Mutating a minibinder against an HTH LytTR-type protein from Cytophagales

The target is an HTH LytTR-type domain-containing protein from Cytophagales, possibly just one domain of it. The binder has 92 residues.

Target sequence: MPAPPHDQHLFVKVNKKMVRVNFEELLFIEAMSDYSVLVLDKQKLIVYSTLKSLEERLPESFSARVHRSYIVNTRRIDVVEDHMLAFSKHEVPVSKSYQEGFYRRLRGI

Starting binder: MSKKEELLKKIDKVKDKDDFISVMNEFAEENTGPWFFINNPKEDKELKSVDEVKKLLKKEIRKAFKKYKNLDDIATSLMVALAKLFMKFPKQ

Predicted structure:
């Protein structure tokens, strides 16, 4: 049974309100100090949360931890080259300790 | 006038937490699109010192423009810096 892909989302606290983030819009998440930056198609959200906490709320079917500072949406990767992932104009590294698990998952690398 | 100088001048006119958010959102919106700014668990608290936050943020602005080549990276860095300053200076 296919999951209903357009229903998959999470809520993040933005100031005093909860904002819905659809997983299909998410490109990747970057940790910066005590904050995580959610990079979407047309906006960025800064959330007071760890990558570990966010990882637990993301579907394993299309999210992957690739670096201690990055979680990516594997369905939004445009290019993989030299352990770098391209997302439109952005690049995200796959660190050494994550490389074998990540490439096994991508199949055909 | 450069983008850096414009931003520094707008920061000088800030009077409260909402002004910081407005100025930085305007700058970021030009370069990264709309932002939702999330503060820490103490996000409802006012700032202990607006002037201290100004001083430190202006330092961060100068550093970001030296460190990064594009406005998207500059804006992202500064929005995180502002969030961190709000954590450091809440009223008790």
């Amino acid at each position: 049974m296919p999951a209903p892909p357009h229903d998959q989302h999470l809520f993040v606290k933005v100031n005093k309100k909860m904002v819905r983030v659809n997983f299909e819009e998410l490109l990747f998440i970057e940790a910066m100090s005590d904050y995580s930056v959610l990079v979407l198609d047309k906006q960025k959200l800064i959330v007071y949360s760890t990558l570990k906490s966010l990882e637990e709320r993301l579907p394993e079917s299309f999210s992957a931890r690739v670096h201690r500072s990055y979680i990516v949406n594997t369905r939004r990767i445009d290019v993989v080259e030299d352990h770098m992932l391209a997302f439109s104009k952005h690049e995200v590294p796959v660190s050494k300790s994550y490389q074998e698990g990540f490439y096994r998952r991508l199949r055909g690398i | 006038m450069s983008k850096k100088e414009e931003l520094l001048k707008k920061i000088d006119k800030v009077k409260d937490k909402d002004d910081f958010i407005s100025v930085m959102n305007e700058f970021a919106e030009e370069n990264t699109g709309p932002w939702f700014f999330i503060n820490n668990p103490k996000e409802d608290k006012e700032l202990k010192s607006v002037d201290e936050v100004k001083k430190l943020l202006k330092k961060e602005i100068r550093k970001a423009f030296k460190k990064y080549k594009n406005l998207d990276d500059i804006a992202t860095s500064l929005m995180v810096a502002l969030a961190k300053l709000f954590m450091k200076f809440p009223k008790q």

The target's site combines strand residues, including V12 to V14, M32, Y35, V37 and Q43 to V47, with loop residues such as N15, K16, K42, Y48 and K89. It offers hydrophobic patches bordered by lysines, which the starting binder meets with its first strand, the following loop and its fourth helix. Every structure and outcome here comes from computer modelling, not from experiment.

Each round mutates the running best, initially the starting binder, and is compared with it. Mutations are always in the binder, and target residues are marked as such.

Round 1. What do D16N, in a loop, and E29K, in the second helix, do? Prediction: The variant scores level with the running best and is not kept. Neither position holds a steady target contact before or after, which probably explains why their charges matter little.

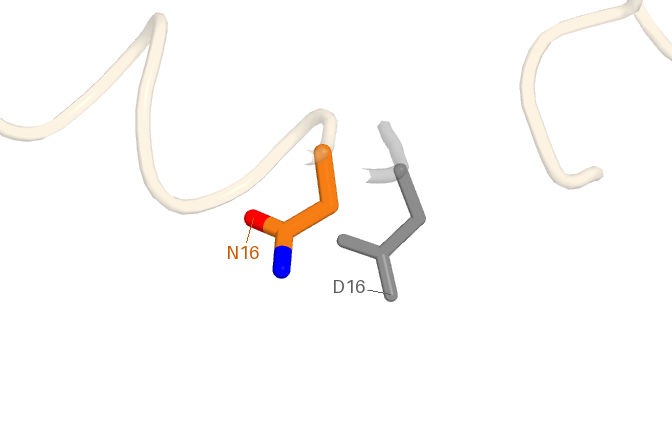
D16N has no target residue near enough to draw; close-ups show old side chains in gray, new ones in orange and target residues in blue. Here and below, any dashes link polar atoms that lie close in one sampled model; the text follows the consensus of the predictions, so the two can differ.

Round 2. How does the strand respond to F37D and I38F? Prediction: It scores about the same, leaving the running best in place. I38 lies against target V12 to V14, I46 and V47, whereas F38 only grazes target N15 and I46. The backbone hydrogen bond to target I46 passes from position 38 to D37, replacing F37's bond to target N15. The strand appears to shift while staying paired.

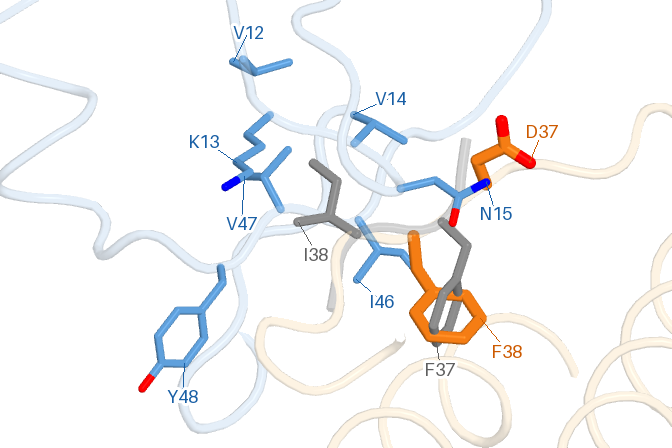
F37D and I38F with target V12 to N15 and I46 to Y48.

Round 3. What follows from the loop mutations N39Q and E43M? Prediction: The pair scores below the running best, with no reliable placement on the target. N39 only brushes target Y35 and Y48, while E43 forms a salt bridge with target K13. Methionine cannot supply that charge, a possible cost.

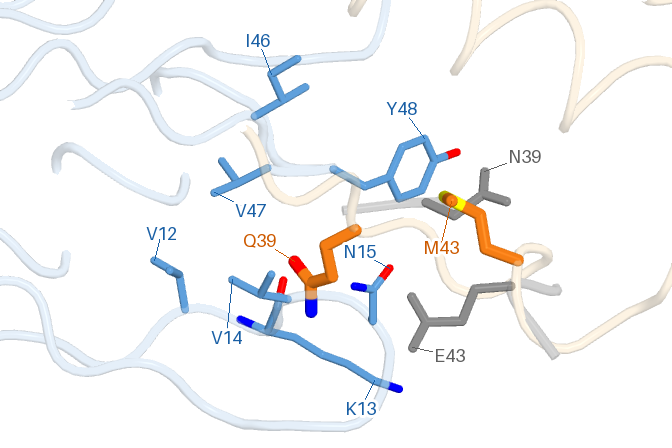
N39Q and E43M, laid onto the earlier pose, near target K13, N15 and Y48.

Round 4. Where do W35D and D72W leave the design? Prediction: It scores far below the running best, and its position is uncertain. Strand residue W35 rests against target K44 and I46, and D72, in the fourth helix, pairs with the charge of target K44. Swapping that acid for a bulky ring may hurt, though neither mutation is isolated.

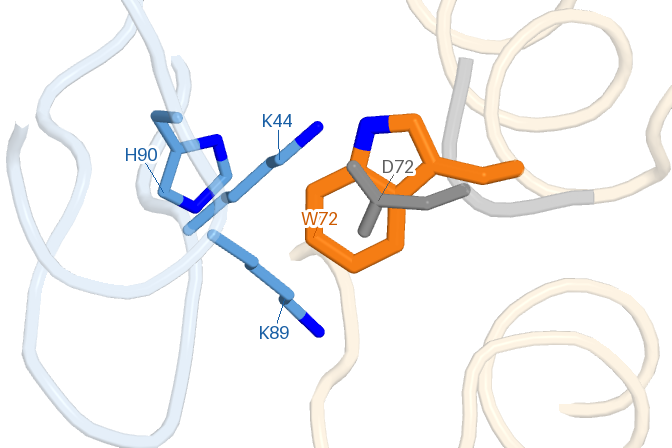
D72W with target K44, K89 and H90.

Round 5. How do I38T in the strand and V80L in the fourth helix fare? Prediction: They score below the running best, without a dependable modelled complex. Threonine adds polarity where I38 meets a largely hydrophobic patch, and leucine needs more room where V80 touches target M32. Either could be responsible.

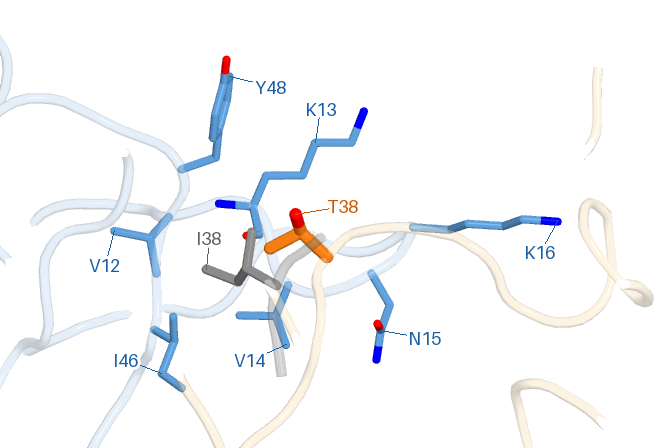
I38T, laid onto the earlier pose, near target V12, V14 and I46.

Round 6. What happens with T32W, D44Q and T76H? Prediction: This variant scores far below the running best and cannot be placed with confidence. Helix residue T32 skims target K42 to K44, loop residue D44 forms a salt bridge with target K16, and helix residue T76 hydrogen-bonds to target K44. Large rings replacing small threonines may crowd the area around that last lysine.

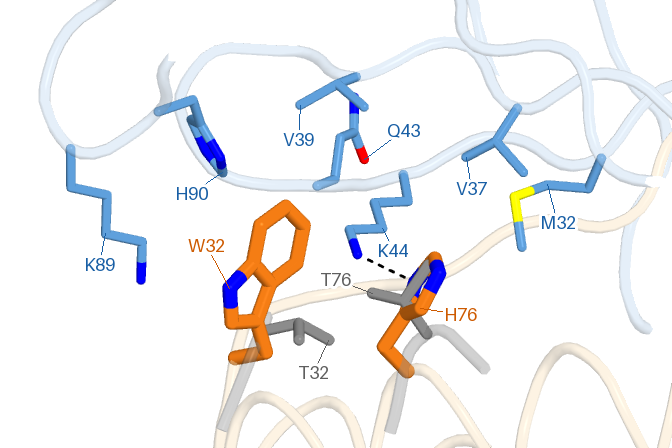
T76H and T32W with target M32, V37, Q43 and K44.

Round 7. How does the fourth helix take D72N and V80A? Prediction: The result scores far below the running best, with no trustworthy pose. Asparagine keeps D72's shape but lacks the charge that attracts target K44, and alanine offers target M32 less surface than V80 does. Both losses plausibly contribute.

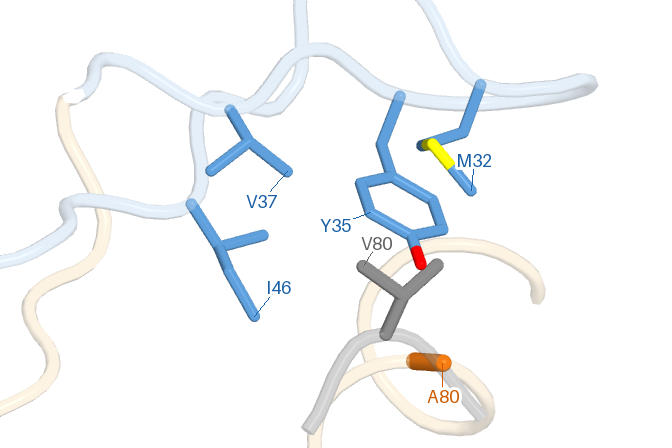
V80A with target M32, Y35, V37 and I46.

Round 8. What comes of W35R, F37L and V80G? Prediction: Together they score below the running best, and the docking is unresolved. Arginine puts positive charge where W35 meets target K44. Glycine removes the side chain that touches target M32 and may loosen the helix. Leucine can still offer the backbone through which F37 bonds to target N15, but the individual effects cannot be separated.

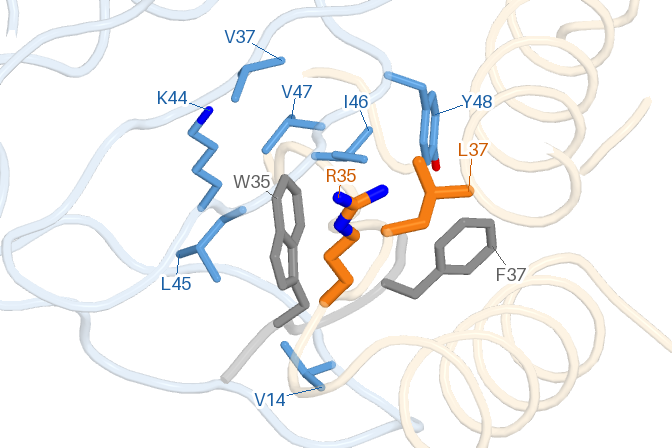
F37L and W35R with target V14 and K44 to Y48.

Round 9. What is the effect of E43D, D72E and K84H? Prediction: The trio scores below the running best, leaving the binding geometry in doubt. Both acids keep their charge but change length, so their salt bridges to target K13 and K44, respectively, may depend on reach. Histidine could also fit differently where helix residue K84 lies along target S33 and Y35.

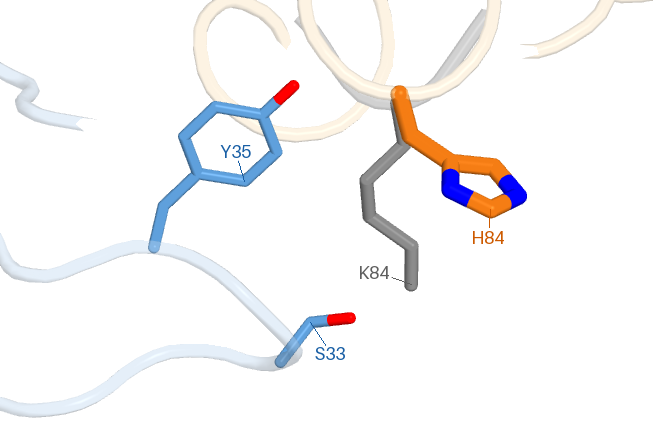
K84H with target S33 and Y35.

Round 10. What about F37L with D44Q? Prediction: The combination scores on a par with the running best and is not carried forward. L37 nestles against target V14 and L45, and its backbone bond goes to target I46 instead of N15. Q44 gives up the salt bridge to target K16, while binder N40 gains a hydrogen bond to target Y35. That bridge seems dispensable here, or is compensated.

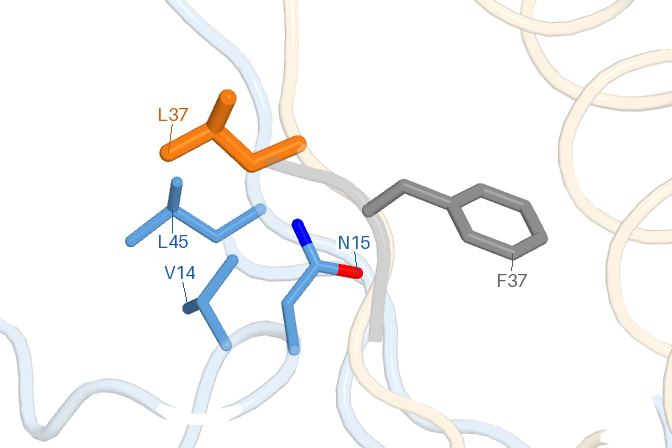
F37L with target V14, N15 and L45.

Round 11. How do F36V and N39Q compare? Prediction: They score below the running best, and no convincing pose emerges. Strand residue F36 covers target V14 and L45, while N39 makes only glancing contact. The smaller valine may leave that hydrophobic patch underfilled.

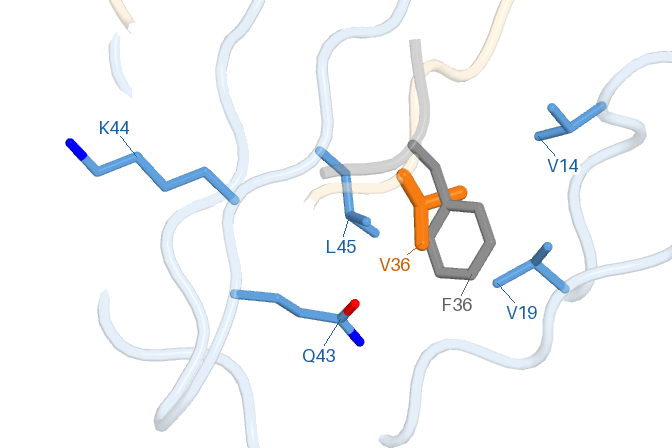
F36V with target V14, V19 and L45.

Round 12. What do N25Q, in the second helix, and P34L, just before the strand, bring? Prediction: The design scores far above the running best and replaces it. Position 25 stays clear of the target. P34 only skims target K42, Q43 and K44, but L34 settles against them. Binder W35 gains backbone hydrogen bonds to target K42 and K44, and F37 reaches target Q43. Removing proline's rigid ring probably lets the strand pair further along the target, though P34L is not tested alone.

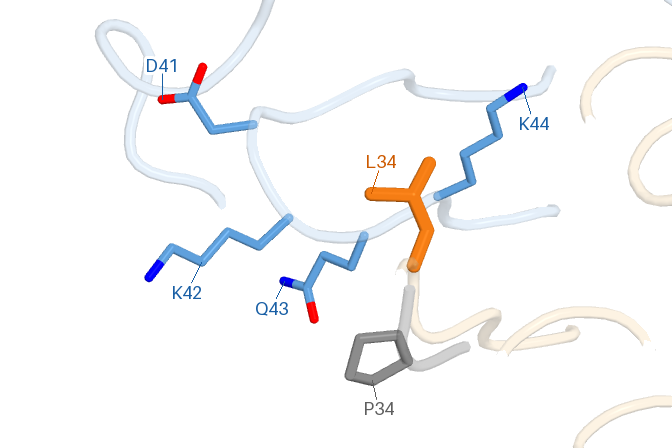
P34L, with the old binder laid onto the new pose, beside target D41 to K44.

Round 13. How do Y68V, in a loop, and K84P, in the fourth helix, perform? Prediction: They score far below the running best. V68 loses Y68's faint touch on target M32. P84 still meets target Y35 but lacks K84's contact and hydrogen bond with target S33, and binder E43 lets go of target N15 and K16. Proline probably distorts the helix.

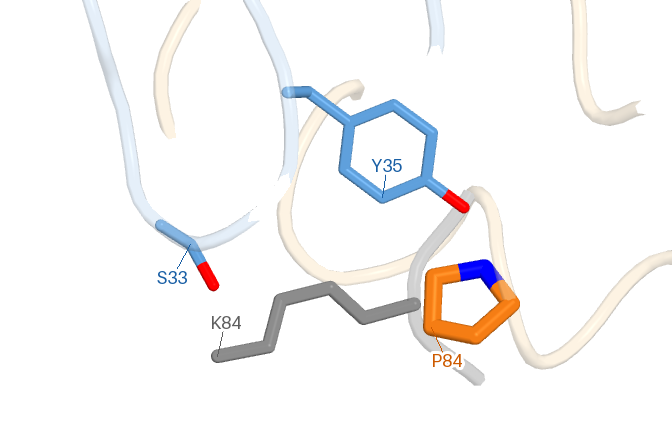
K84P with target S33 and Y35.

Round 14. What results from I38V, M79V and A83R? Prediction: The set scores far below the running best, with its placement unsettled. I38 now makes only light contact, whereas in the fourth helix M79 leans on target I46 and A83 sits against target Y35. Valine may fall short at 79, and arginine may bring unwelcome charge to 83.

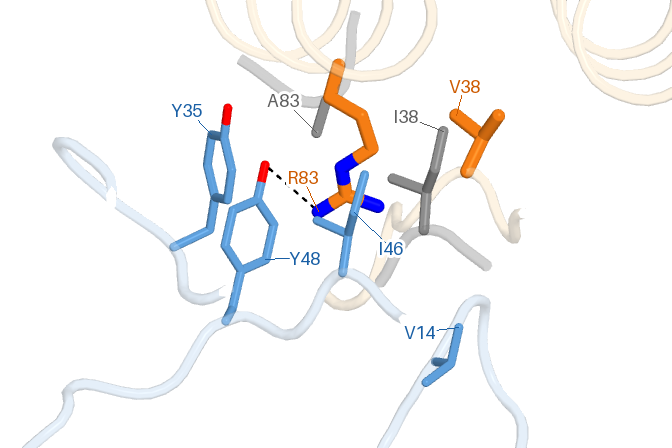
A83R and I38V with target V14, Y35, I46 and Y48.

Round 15. How does the design handle I38W and S77W? Prediction: It scores below the running best. W38 presses against target I46, which I38 only grazes, while W77 loses helix residue S77's slight contact with target M32. These contacts do not explain the decline.

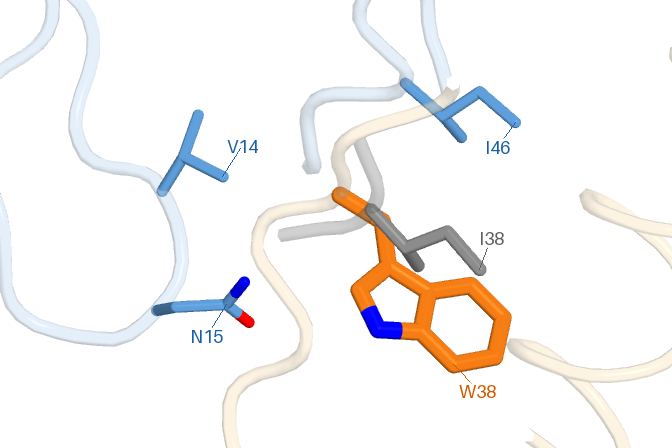
I38W with target V14, N15 and I46.

Round 16. Where does M79H with A83R land? Prediction: It scores far below the running best, lacking a credible pose. Polar histidine replaces the methionine against target I46, and charged arginine replaces the alanine against target Y35. As in round 14, this face of the helix seems to prefer nonpolar residues, but both positions again change together.

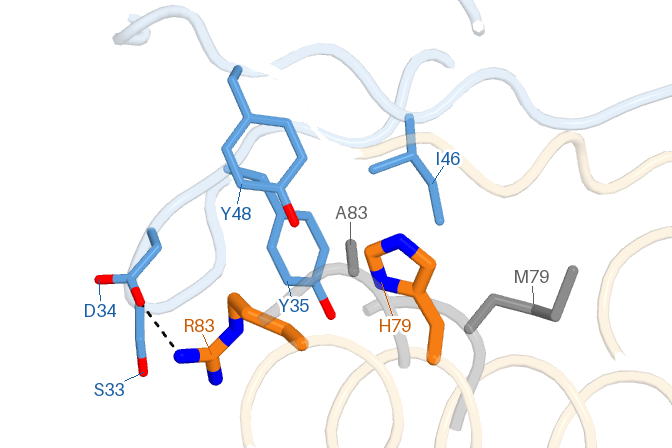
A83R and M79H with target Y35, I46 and Y48.

Round 17. What do W35D and N39Q do together? Prediction: The pair scores above the running best and is carried forward. D35 keeps W35's backbone bonds to target K42 and K44, and its charge may suit those lysines. N39 by now hydrogen-bonds to the backbone of target K13 and I46; the longer Q39 keeps these bonds and also reaches the backbone of target Y48. Both mutations appear in earlier losing variants, so their partners or the extended strand pairing may make the difference.

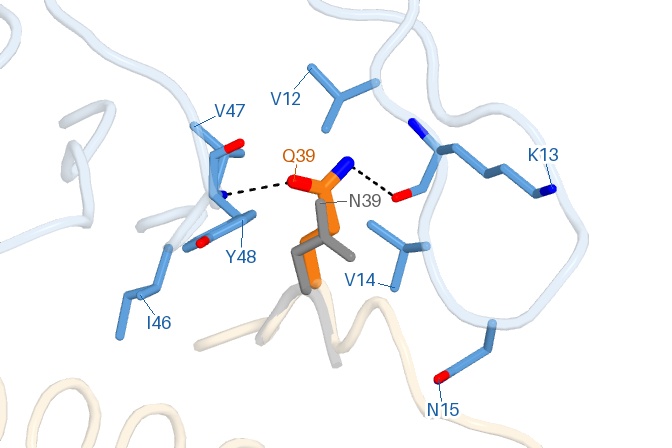
N39Q with target K13, I46, V47 and Y48.

Round 18. What changes with P41L and S77E? Prediction: The variant scores far below the running best, and its arrangement on the target is unclear. P41 rests against target Y48 and may stiffen its loop, which leucine would relax. Glutamate adds charge where S77 brushes the nonpolar target M32. Either could explain the drop.

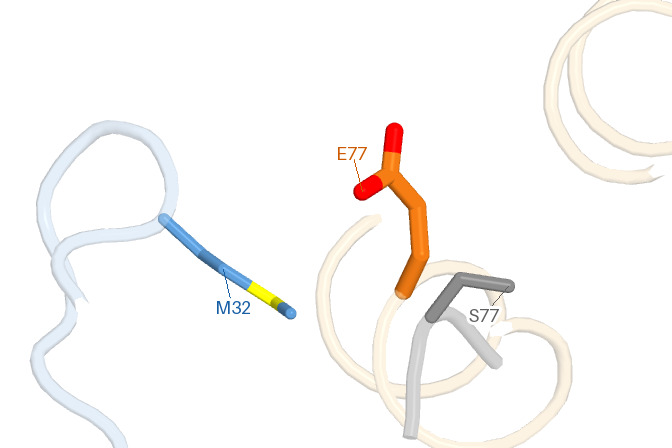
S77E with target M32.

Round 19. How do N70D, A83M and K84M turn out? Prediction: This design scores above the running best and takes its place. Loop residue N70 has no steady contact, but D70 forms a salt bridge with target K89. M83 stays against target Y35, and M84 spreads over target S33, D34 and Y35, although the old hydrogen bonds from both positions disappear. Binder F36 also gains contact with target I46, and F37 with target V19. Charge pairing and nonpolar coverage may both help.

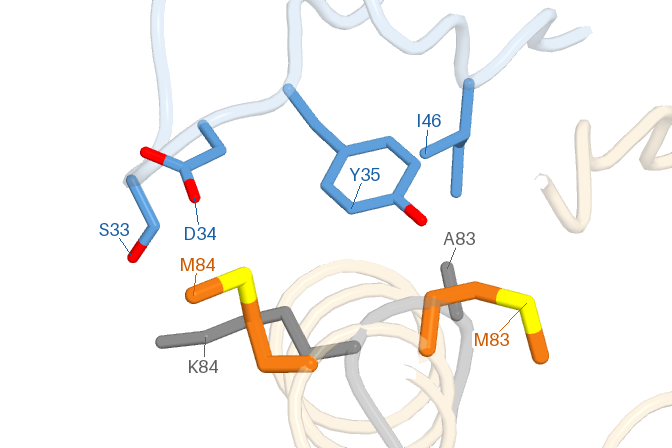
K84M and A83M with target S33, D34, Y35 and I46.

The overall best carries N25Q, P34L, W35D, N39Q, N70D, A83M and K84M. It scores far above the start, with a confidently predicted interface.

Final binder: MSKKEELLKKIDKVKDKDDFISVMQEFAEENTGLDFFIQNPKEDKELKSVDEVKKLLKKEIRKAFKKYKDLDDIATSLMVALMMLFMKFPKQ

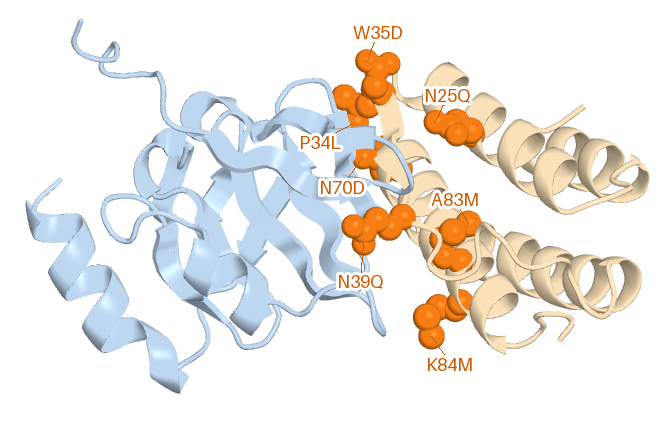
The final complex, with the target pale blue, the binder pale orange and side chains that differ from the start as orange spheres.

The predictions favor a binder strand paired backbone to backbone with target K42, K44 and I46. Leucine suits binder position 34, aspartate fits 35, hydrophobic F36 and F37 cover the target's strands, and Q39 bonds to the target's backbone. P41 and M87 meet target Y48.

They also favor acids at binder 70 and 72 facing target K89 and K44, a small hydrogen-bonding T76, and nonpolar M79, V80, M83 and M84 over target I46, M32 and Y35.

The changes to be wary of are replacing D72 or V80, shrinking F36, losing P41, returning proline to 34 or adding it at 84, and putting histidine at 79 or arginine at 83. Each is judged alongside other mutations, so these cautions remain inferences.